A single arginine supplies the only charged side chain on an otherwise largely nonpolar patch of our target, a DUF4394 domain-containing protein from Alphaproteobacteria. The binder is a helical minibinder of 94 residues. All structures and binding changes here are computed by a model that judges predicted interfaces, and none is measured.

Target sequence: MPAQDPFQLYQRGASAPAADAFSITPNDGTDLATAARAIYVGGGGDLAVVTLGGTSITFVSVAAGSVLPCSVARVLATNTTATDIVGLV

Starting binder: SDELEAEFDALAAEFKELLRRQTKIVLRLLRRIAEEGDGEDAWDRFSEESGRAQEAFSFALSDDEDISDEDRLAAIEFARDLMQEIVEEFEPLS

Computed backbone of the complex, before any changes:
């Protein structure tokens, strides 16, 4: 019985493992284990991030289903109201 | 005024429509990098310019009381114009 990752098929639209993806839980104190090249937002809202350059930016009113092509080191819990956040590599 | 608000809303709507095209470019460029080992330079340029456009859009929509309506309108127009340029440039490359 193969273990299927249902998220894998969406991400493999580009290819595996090149469209690698990981769920993000916003955290003010911890960088992502791997910097994201883009952020998918499943539930719309504000998205507060620290970029790879160290800049803190809050993207306001990000639409549900949007993908932000931004090099992100951390997703902050403070000021983030977006949900279902996924990093893409 | 009602005219300024309507102009802002129209520009914001155009930007959001352009985001659909931008999302396809994201997925296609990441796929190109993964499958062909090619396209990192296009991705770097695309993501930098896209980030500038989305930052301007967020500025225009922020709740900051110190930002004038004139500055908001200028920012949303810049964001729409830049995103239009981005999708036109990068769709053929993606």
């Amino acid at each position: 019985m193969p273990a299927q990752d249902p998220f894998q098929l969406y991400q493999r639209g580009a290819s595996a493992p090149a469209a690698d993806a990981f769920s993000i839980t916003p955290n003010d104190g911890t960088d992502l284990a791997t910097a994201a090249r883009a952020i998918y937002v499943g539930g719309g809202g504000d998205l507060a991030v620290v970029t790879l350059g160290g800049t803190s930016i809050t993207f306001v009113s990000v639409a549900a289903g949007s993908v932000l092509p931004c090099s992100v080191a951390r997703v902050l819990a403070t000021n983030t109201t977006a949900t279902d956040i996924v990093g893409l590599v | 005024s009602d005219e300024l608000e309507a102009e802002f809303d129209a520009l914001a709507a155009e930007f959001k429509e352009l985001l659909r095209r931008q999302t396809k470019i994201v997925l296609r460029l990441l796929r190109r990098i993964a499958e062909e080992g090619d396209g990192e330079d296009a991705w770097d340029r695309f993501s930098e310019e896209s980030g500038r456009a989305q930052e301007a859009f967020s500025f225009a929509l922020s709740d900051d009381e110190d930002i004038s309506d004139e500055d908001r309108l200028a920012a949303i127009e810049f964001a729409r114009d830049l995103m239009q340029e981005i999708v036109e440039e990068f769709e053929p490359l993606s």

Each step makes one or more replacements in the best design so far.

## Step 1: Arg31, Glu40 and Leu61

Problem. R31S/E40V/L61Y alters binder helices 1 and 2. The model cannot place the starting design reliably, so the old contacts are unknown. Is it correct that the variant outperforms it?

Solution. Incorrect; it is predicted to underperform. Two charges go and an aromatic ring arrives, but placement remains uncertain and no contact explains the loss.

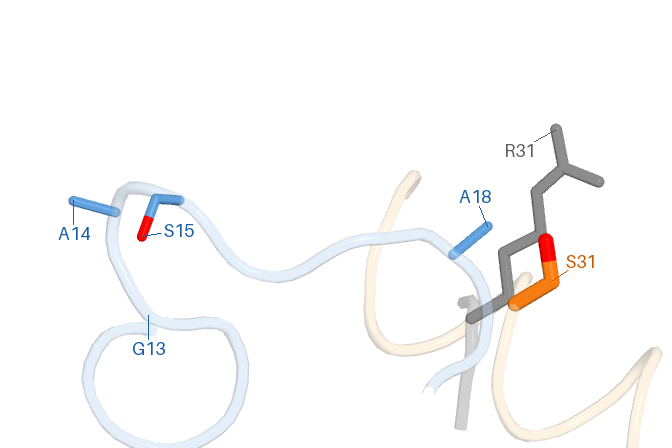
R31S near target Gly13, Ala14, Ser15 and Ala18, with the old side chain gray, the new one orange and target residues blue. Dashes in these pictures mark polar contacts in a single prediction; some don't hold up in repeat predictions, and the text doesn't count them.

## Step 2: Ala34 and Leu61

Problem. A34R/L61M adds a positive charge to helix 1 and a flexible side chain to helix 2, at positions with no established contacts. Does binding go down?

Solution. Yes, predicted binding goes down. Docking is still unreliable, and neither replacement can be blamed alone.

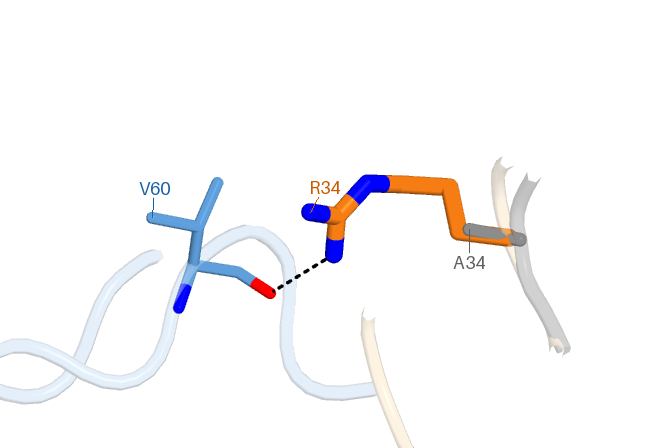
A34R near target Val60, with the old binder laid onto the new pose.

## Step 3: Arg31, Glu40 and Glu55

Problem. R31K/E40K/E55D keeps one positive charge, reverses a negative one and shortens another acid, all without known target partners. The claim is that this impairs recognition. True?

Solution. True, predicted recognition is impaired. With no trustworthy complex, the cause is unclear, and the starting design stays.

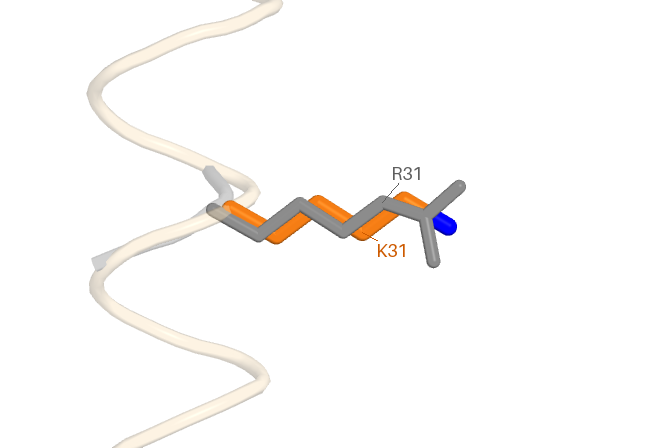
R31K, with the old binder laid onto the new pose and no target residue close enough to draw.

## Step 4: Ser47 and Gly51

Problem. S47A/G51V changes two small helix 2 residues whose contacts are unknown. Does it impair binding?

Solution. No, it improves predicted binding and becomes the best design so far. A credible complex emerges, with binder Ala47 against target Pro69 and binder Val51 against target Phe59 and Cys70. Nonpolar side chains plausibly suit this patch, and replacing glycine may steady the helix, though the two effects cannot be separated.

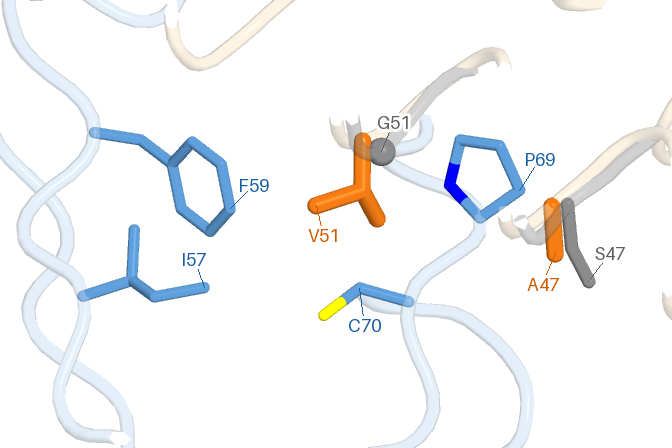
S47A/G51V beside target Ile57, Phe59, Pro69 and Cys70.

## Step 5: Leu30

Problem. L30I alters a helix 1 leucine that rests against target Arg37 and Leu88. Is it correct that this variant outperforms the best design so far?

Solution. Incorrect; it underperforms in the model, and its placement becomes doubtful. Isoleucine is equally large but branches nearer the backbone, which may spoil the fit.

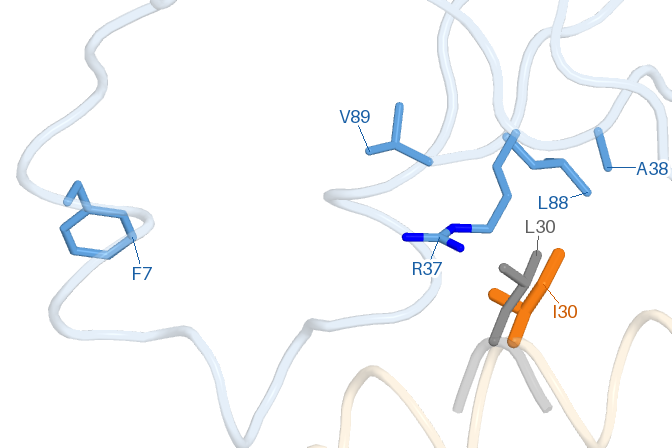
L30I among target Phe7, Arg37, Ala38 and Leu88.

## Step 6: Glu35

Problem. E35K reverses the charge of a helix 1 residue that only grazes target Ser15. Does binding go down?

Solution. No, predicted binding stays about level, and the replacement is not kept. The lysine finds no lasting partner, suggesting that charge matters little at this edge.

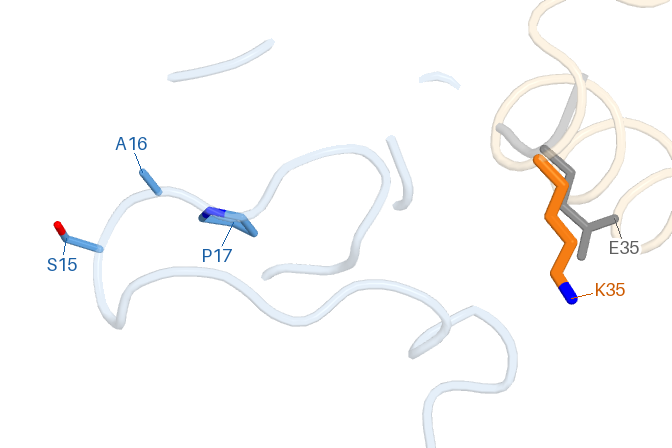
E35K near target Ser15, Ala16 and Pro17.

## Step 7: Ala47 and Glu55

Problem. In helix 2, A47I/E55S enlarges the residue touching target Pro69 and shortens the one touching target Ile57. The claim is that recognition suffers. True?

Solution. True, predicted recognition is severely impaired, and the binder no longer docks convincingly. Isoleucine may crowd the rigid proline ring, but the serine could also contribute.

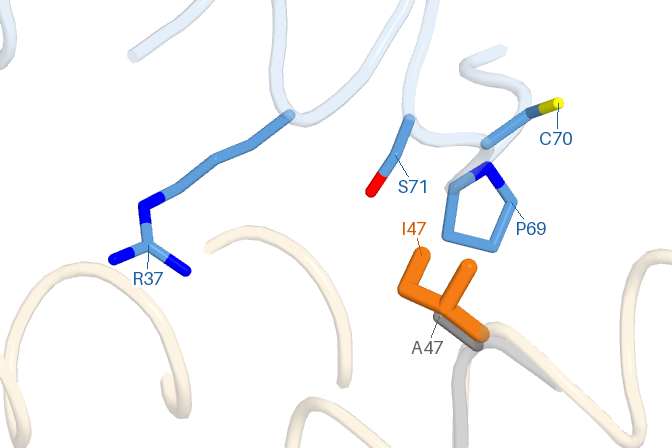
A47I near target Arg37, Pro69 and Cys70, with the variant laid onto the earlier pose.

## Step 8: Glu40 and Gln54

Problem. E40K/Q54F changes two helix 2 residues. Glu40 forms a salt bridge with target Arg37, while Gln54 lies against target Phe59 and Leu68. Does this impair binding?

Solution. Yes, predicted binding is greatly impaired, with no dependable pose left. Lysine could repel the arginine, and phenylalanine may be too bulky for the glutamine's space. Either or both may be responsible.

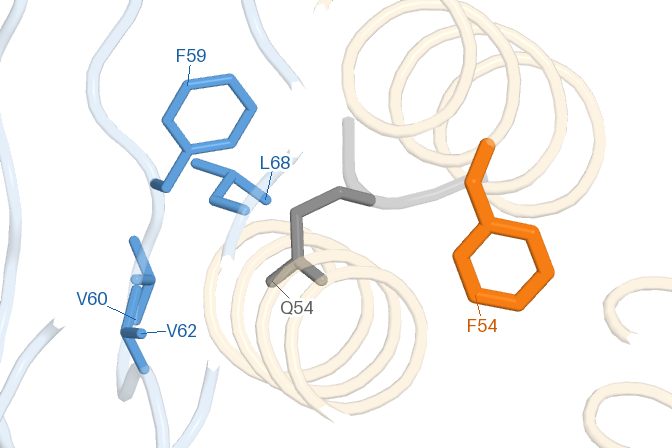
Q54F near target Phe59, Val62 and Leu68, with the variant laid onto the earlier pose.

## Step 9: Ser58

Problem. S58L replaces a helix 2 serine that touches target Phe59 and Val60 and hydrogen-bonds to the Val60 backbone. Is it correct that the variant outperforms the best design so far?

Solution. Incorrect; it is predicted to underperform by a wide margin, and the model loses confidence in the complex. Leucine has no hydroxyl to offer the backbone and probably needs more room than is available.

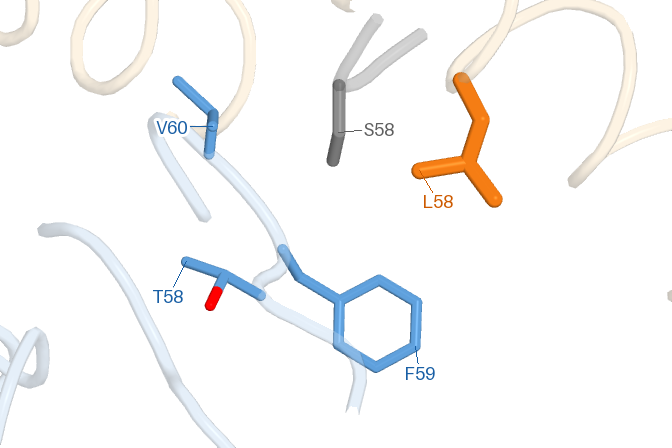
S58L beside target Thr58, Phe59 and Val60, with the variant laid onto the earlier pose.

## Step 10: Gln22

Problem. Q22F puts an aromatic ring in helix 1, where glutamine leans on target Pro69. Does binding go down?

Solution. Yes, computed binding goes down and the pose becomes uncertain. Aromatic rings often stack well on proline, but this one may be too broad and stiff for the gap.

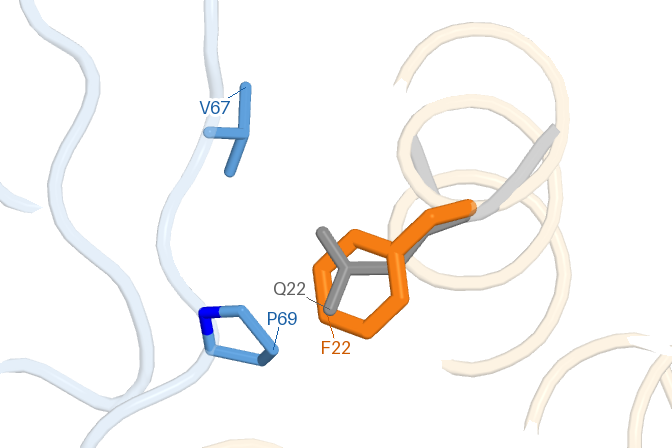
Q22F near target Val67 and Pro69, with the variant laid onto the earlier pose.

## Step 11: Ile76

Problem. I76A trims a helix 3 residue that has no persistent contact with the target. The claim is that this impairs recognition. True?

Solution. Not true; predicted recognition improves greatly, and the replacement is kept. Ala76 makes no steady contact either, but binder Thr23 gains a hydrogen bond to the backbone of target Val67. The effect seems indirect, perhaps through the way the binder's helices settle together.

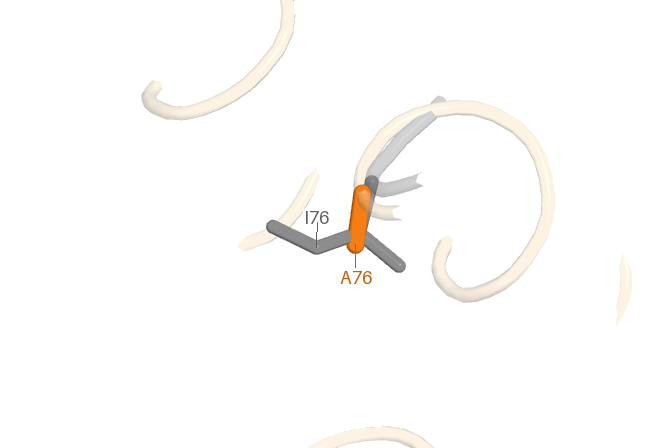
I76A, with no target residue close enough to draw.

## Step 12: Val26

Problem. V26A shrinks a helix 1 residue that touches target Val67 and Pro69. Does it impair binding?

Solution. No, it improves predicted binding greatly and is carried forward. Ala26 gives up Pro69 but keeps Val67, which binder Leu27 now reaches too. The smaller side chain probably lets helix 1 sit more snugly on this strand.

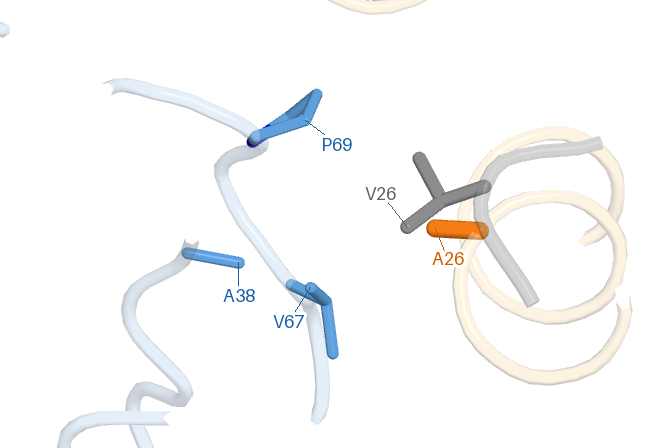
V26A near target Ala38, Val67 and Pro69.

## Step 13: Leu27

Problem. L27A shortens the neighbouring helix 1 residue, which lies against target Val67. Is it correct that this variant outperforms the best design so far?

Solution. Incorrect; its predicted performance is far lower. Alanine loses steady contact with the target, so the leucine's length seems necessary to cover the nonpolar valine.

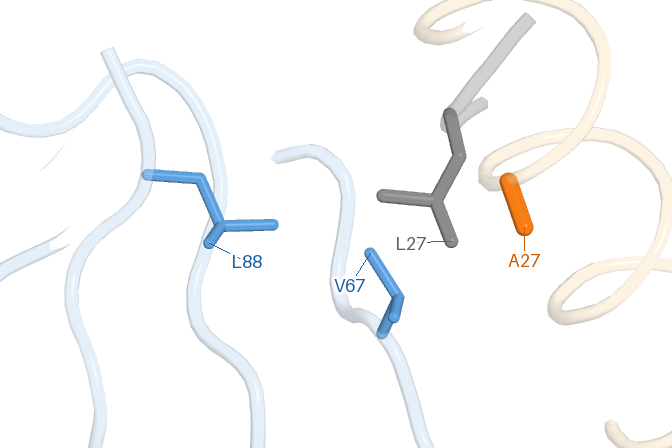
L27A near target Val67 and Leu88.

## Step 14: Glu40

Problem. E40F, made alone, replaces the helix 2 glutamate paired with target Arg37. Does binding go down?

Solution. Yes, predicted binding falls sharply. The ring only brushes Arg37, and the binder shifts position. The salt bridge likely anchors the pose, a reading consistent with the losses in the earlier variants carrying valine or lysine here.

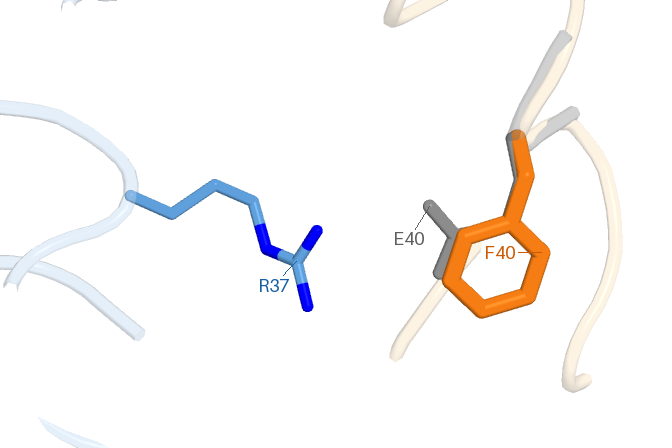
E40F beside target Arg37.

## Step 15: Glu55

Problem. E55I makes a helix 2 position nonpolar where glutamate rests on target Ile57. The claim is that recognition suffers. True?

Solution. Not true; predicted recognition stays about steady, and the glutamate is retained. The isoleucine makes only glancing contact with target Ile57 and Phe59, while binder Gln22 gains a hydrogen bond to the target Val67 backbone. An acid appears dispensable here, which points tentatively to A47I as the trouble in step 7.

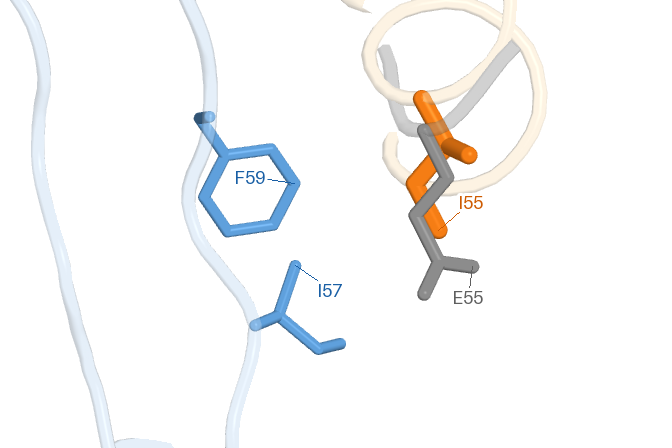
E55I near target Ile57 and Phe59.

## Step 16: Leu19, Ile33 and Val51

Problem. L19V/I33M/V51T changes three contacts. In helix 1, Leu19 touches target Ser66 and Ile33 grazes target Arg37; in helix 2, Val51 meets target Phe59 and Cys70. Does this impair binding?

Solution. No; predicted binding is left essentially intact, and the set is not adopted. Binder Val19 has little contact with Ser66, Met33 settles against Arg37, and Thr51 keeps Phe59 but loses Cys70. Small gains and losses may cancel.

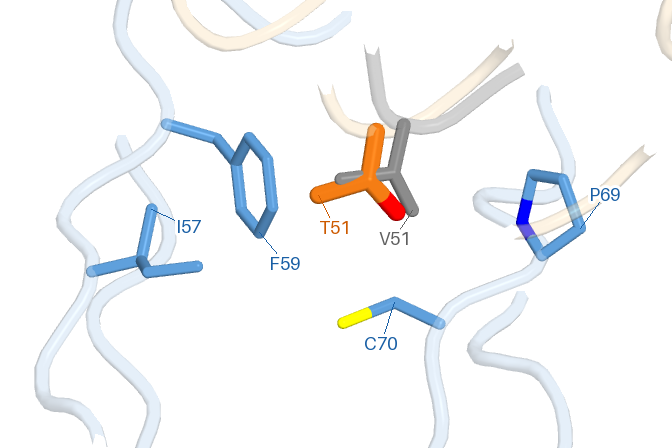
V51T near target Ile57, Phe59, Pro69 and Cys70.

## Step 17: Leu19, Glu35 and Leu61

Problem. L19S/E35S/L61M spans helices 1 and 2. Leu19 touches target Ser66, Glu35 has no regular partner, and Leu61 lies on target Val60. Is it correct that the variant outperforms the best design so far?

Solution. Correct; it outperforms in the model, and all three replacements are kept. Neither serine holds a contact, but binder Met61 reaches target Val60 and Ser61. Binder Lys16 now hydrogen-bonds to target Ser61 and touches Ala63, while binder Glu55 leaves target Ile57. The binder may fit this loop better, but no single replacement earns the credit: L61M was also part of the loss in step 2, on a different background.

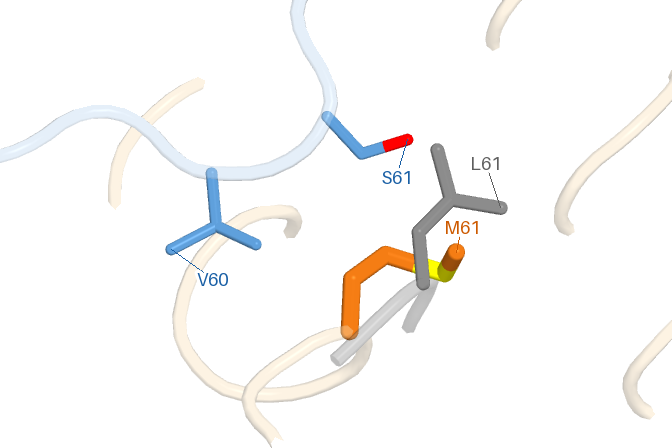
L61M beside target Val60 and Ser61.

## Step 18: Ala34

Problem. A34L enlarges a helix 1 residue that has no stable target contact. Does binding go down?

Solution. No, predicted binding stays roughly level, and the alanine stays. Binder Leu34 reaches target Ala19, but binder Leu30 loses target Leu88, so one nonpolar contact seems to be traded for another.

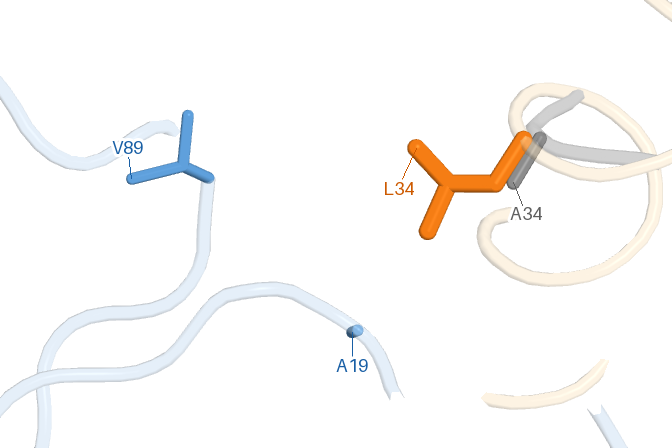
A34L near target Ala19 and Val89, with the old binder laid onto the new pose.

## What the target wants

The overall best comes from step 17 and carries L19S/V26A/E35S/S47A/G51V/L61M/I76A. It is predicted to bind far better than the start, through a confidently modelled interface.

Final binder: SDELEAEFDALAAEFKELSRRQTKIALRLLRRIASEGDGEDAWDRFAEESVRAQEAFSFAMSDDEDISDEDRLAAAEFARDLMQEIVEEFEPLS

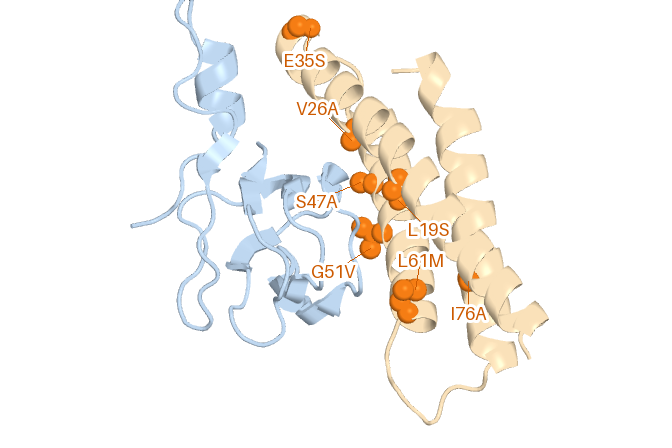
The final complex, with the target pale blue, the binder pale orange and side chains that differ from the start as orange spheres.

The predictions favor closely fitted nonpolar contacts from two helices. On binder helix 1, they favor small Ala26 and longer Leu27 over target Val67, and Leu30 against target Arg37 and Leu88. On helix 2, binder Trp43, Phe46, Ala47 and Ser50 surround target Pro69, Val51 and Gln54 cover target Phe59, and Phe57 and Met61 meet the loop at target Ser61.

They also favor a few polar anchors: an acid at binder position 40 for target Arg37, and a small hydroxyl side chain at 58 for the target Val60 backbone. Binder Thr23 and Lys16 add hydrogen bonds to the target Val67 backbone and Ser61, though neither was varied. Binder positions 34, 35 and 55 tolerate some change, and alanine is preferred to isoleucine at 76, away from the interface.

The predictions argue against removing the acid at binder position 40, shortening Leu27, branching near the backbone at 26 or 30, and adding bulk at 22 or 58. Bulk at 47 and 54 is also suspect, though it was tested only alongside other replacements.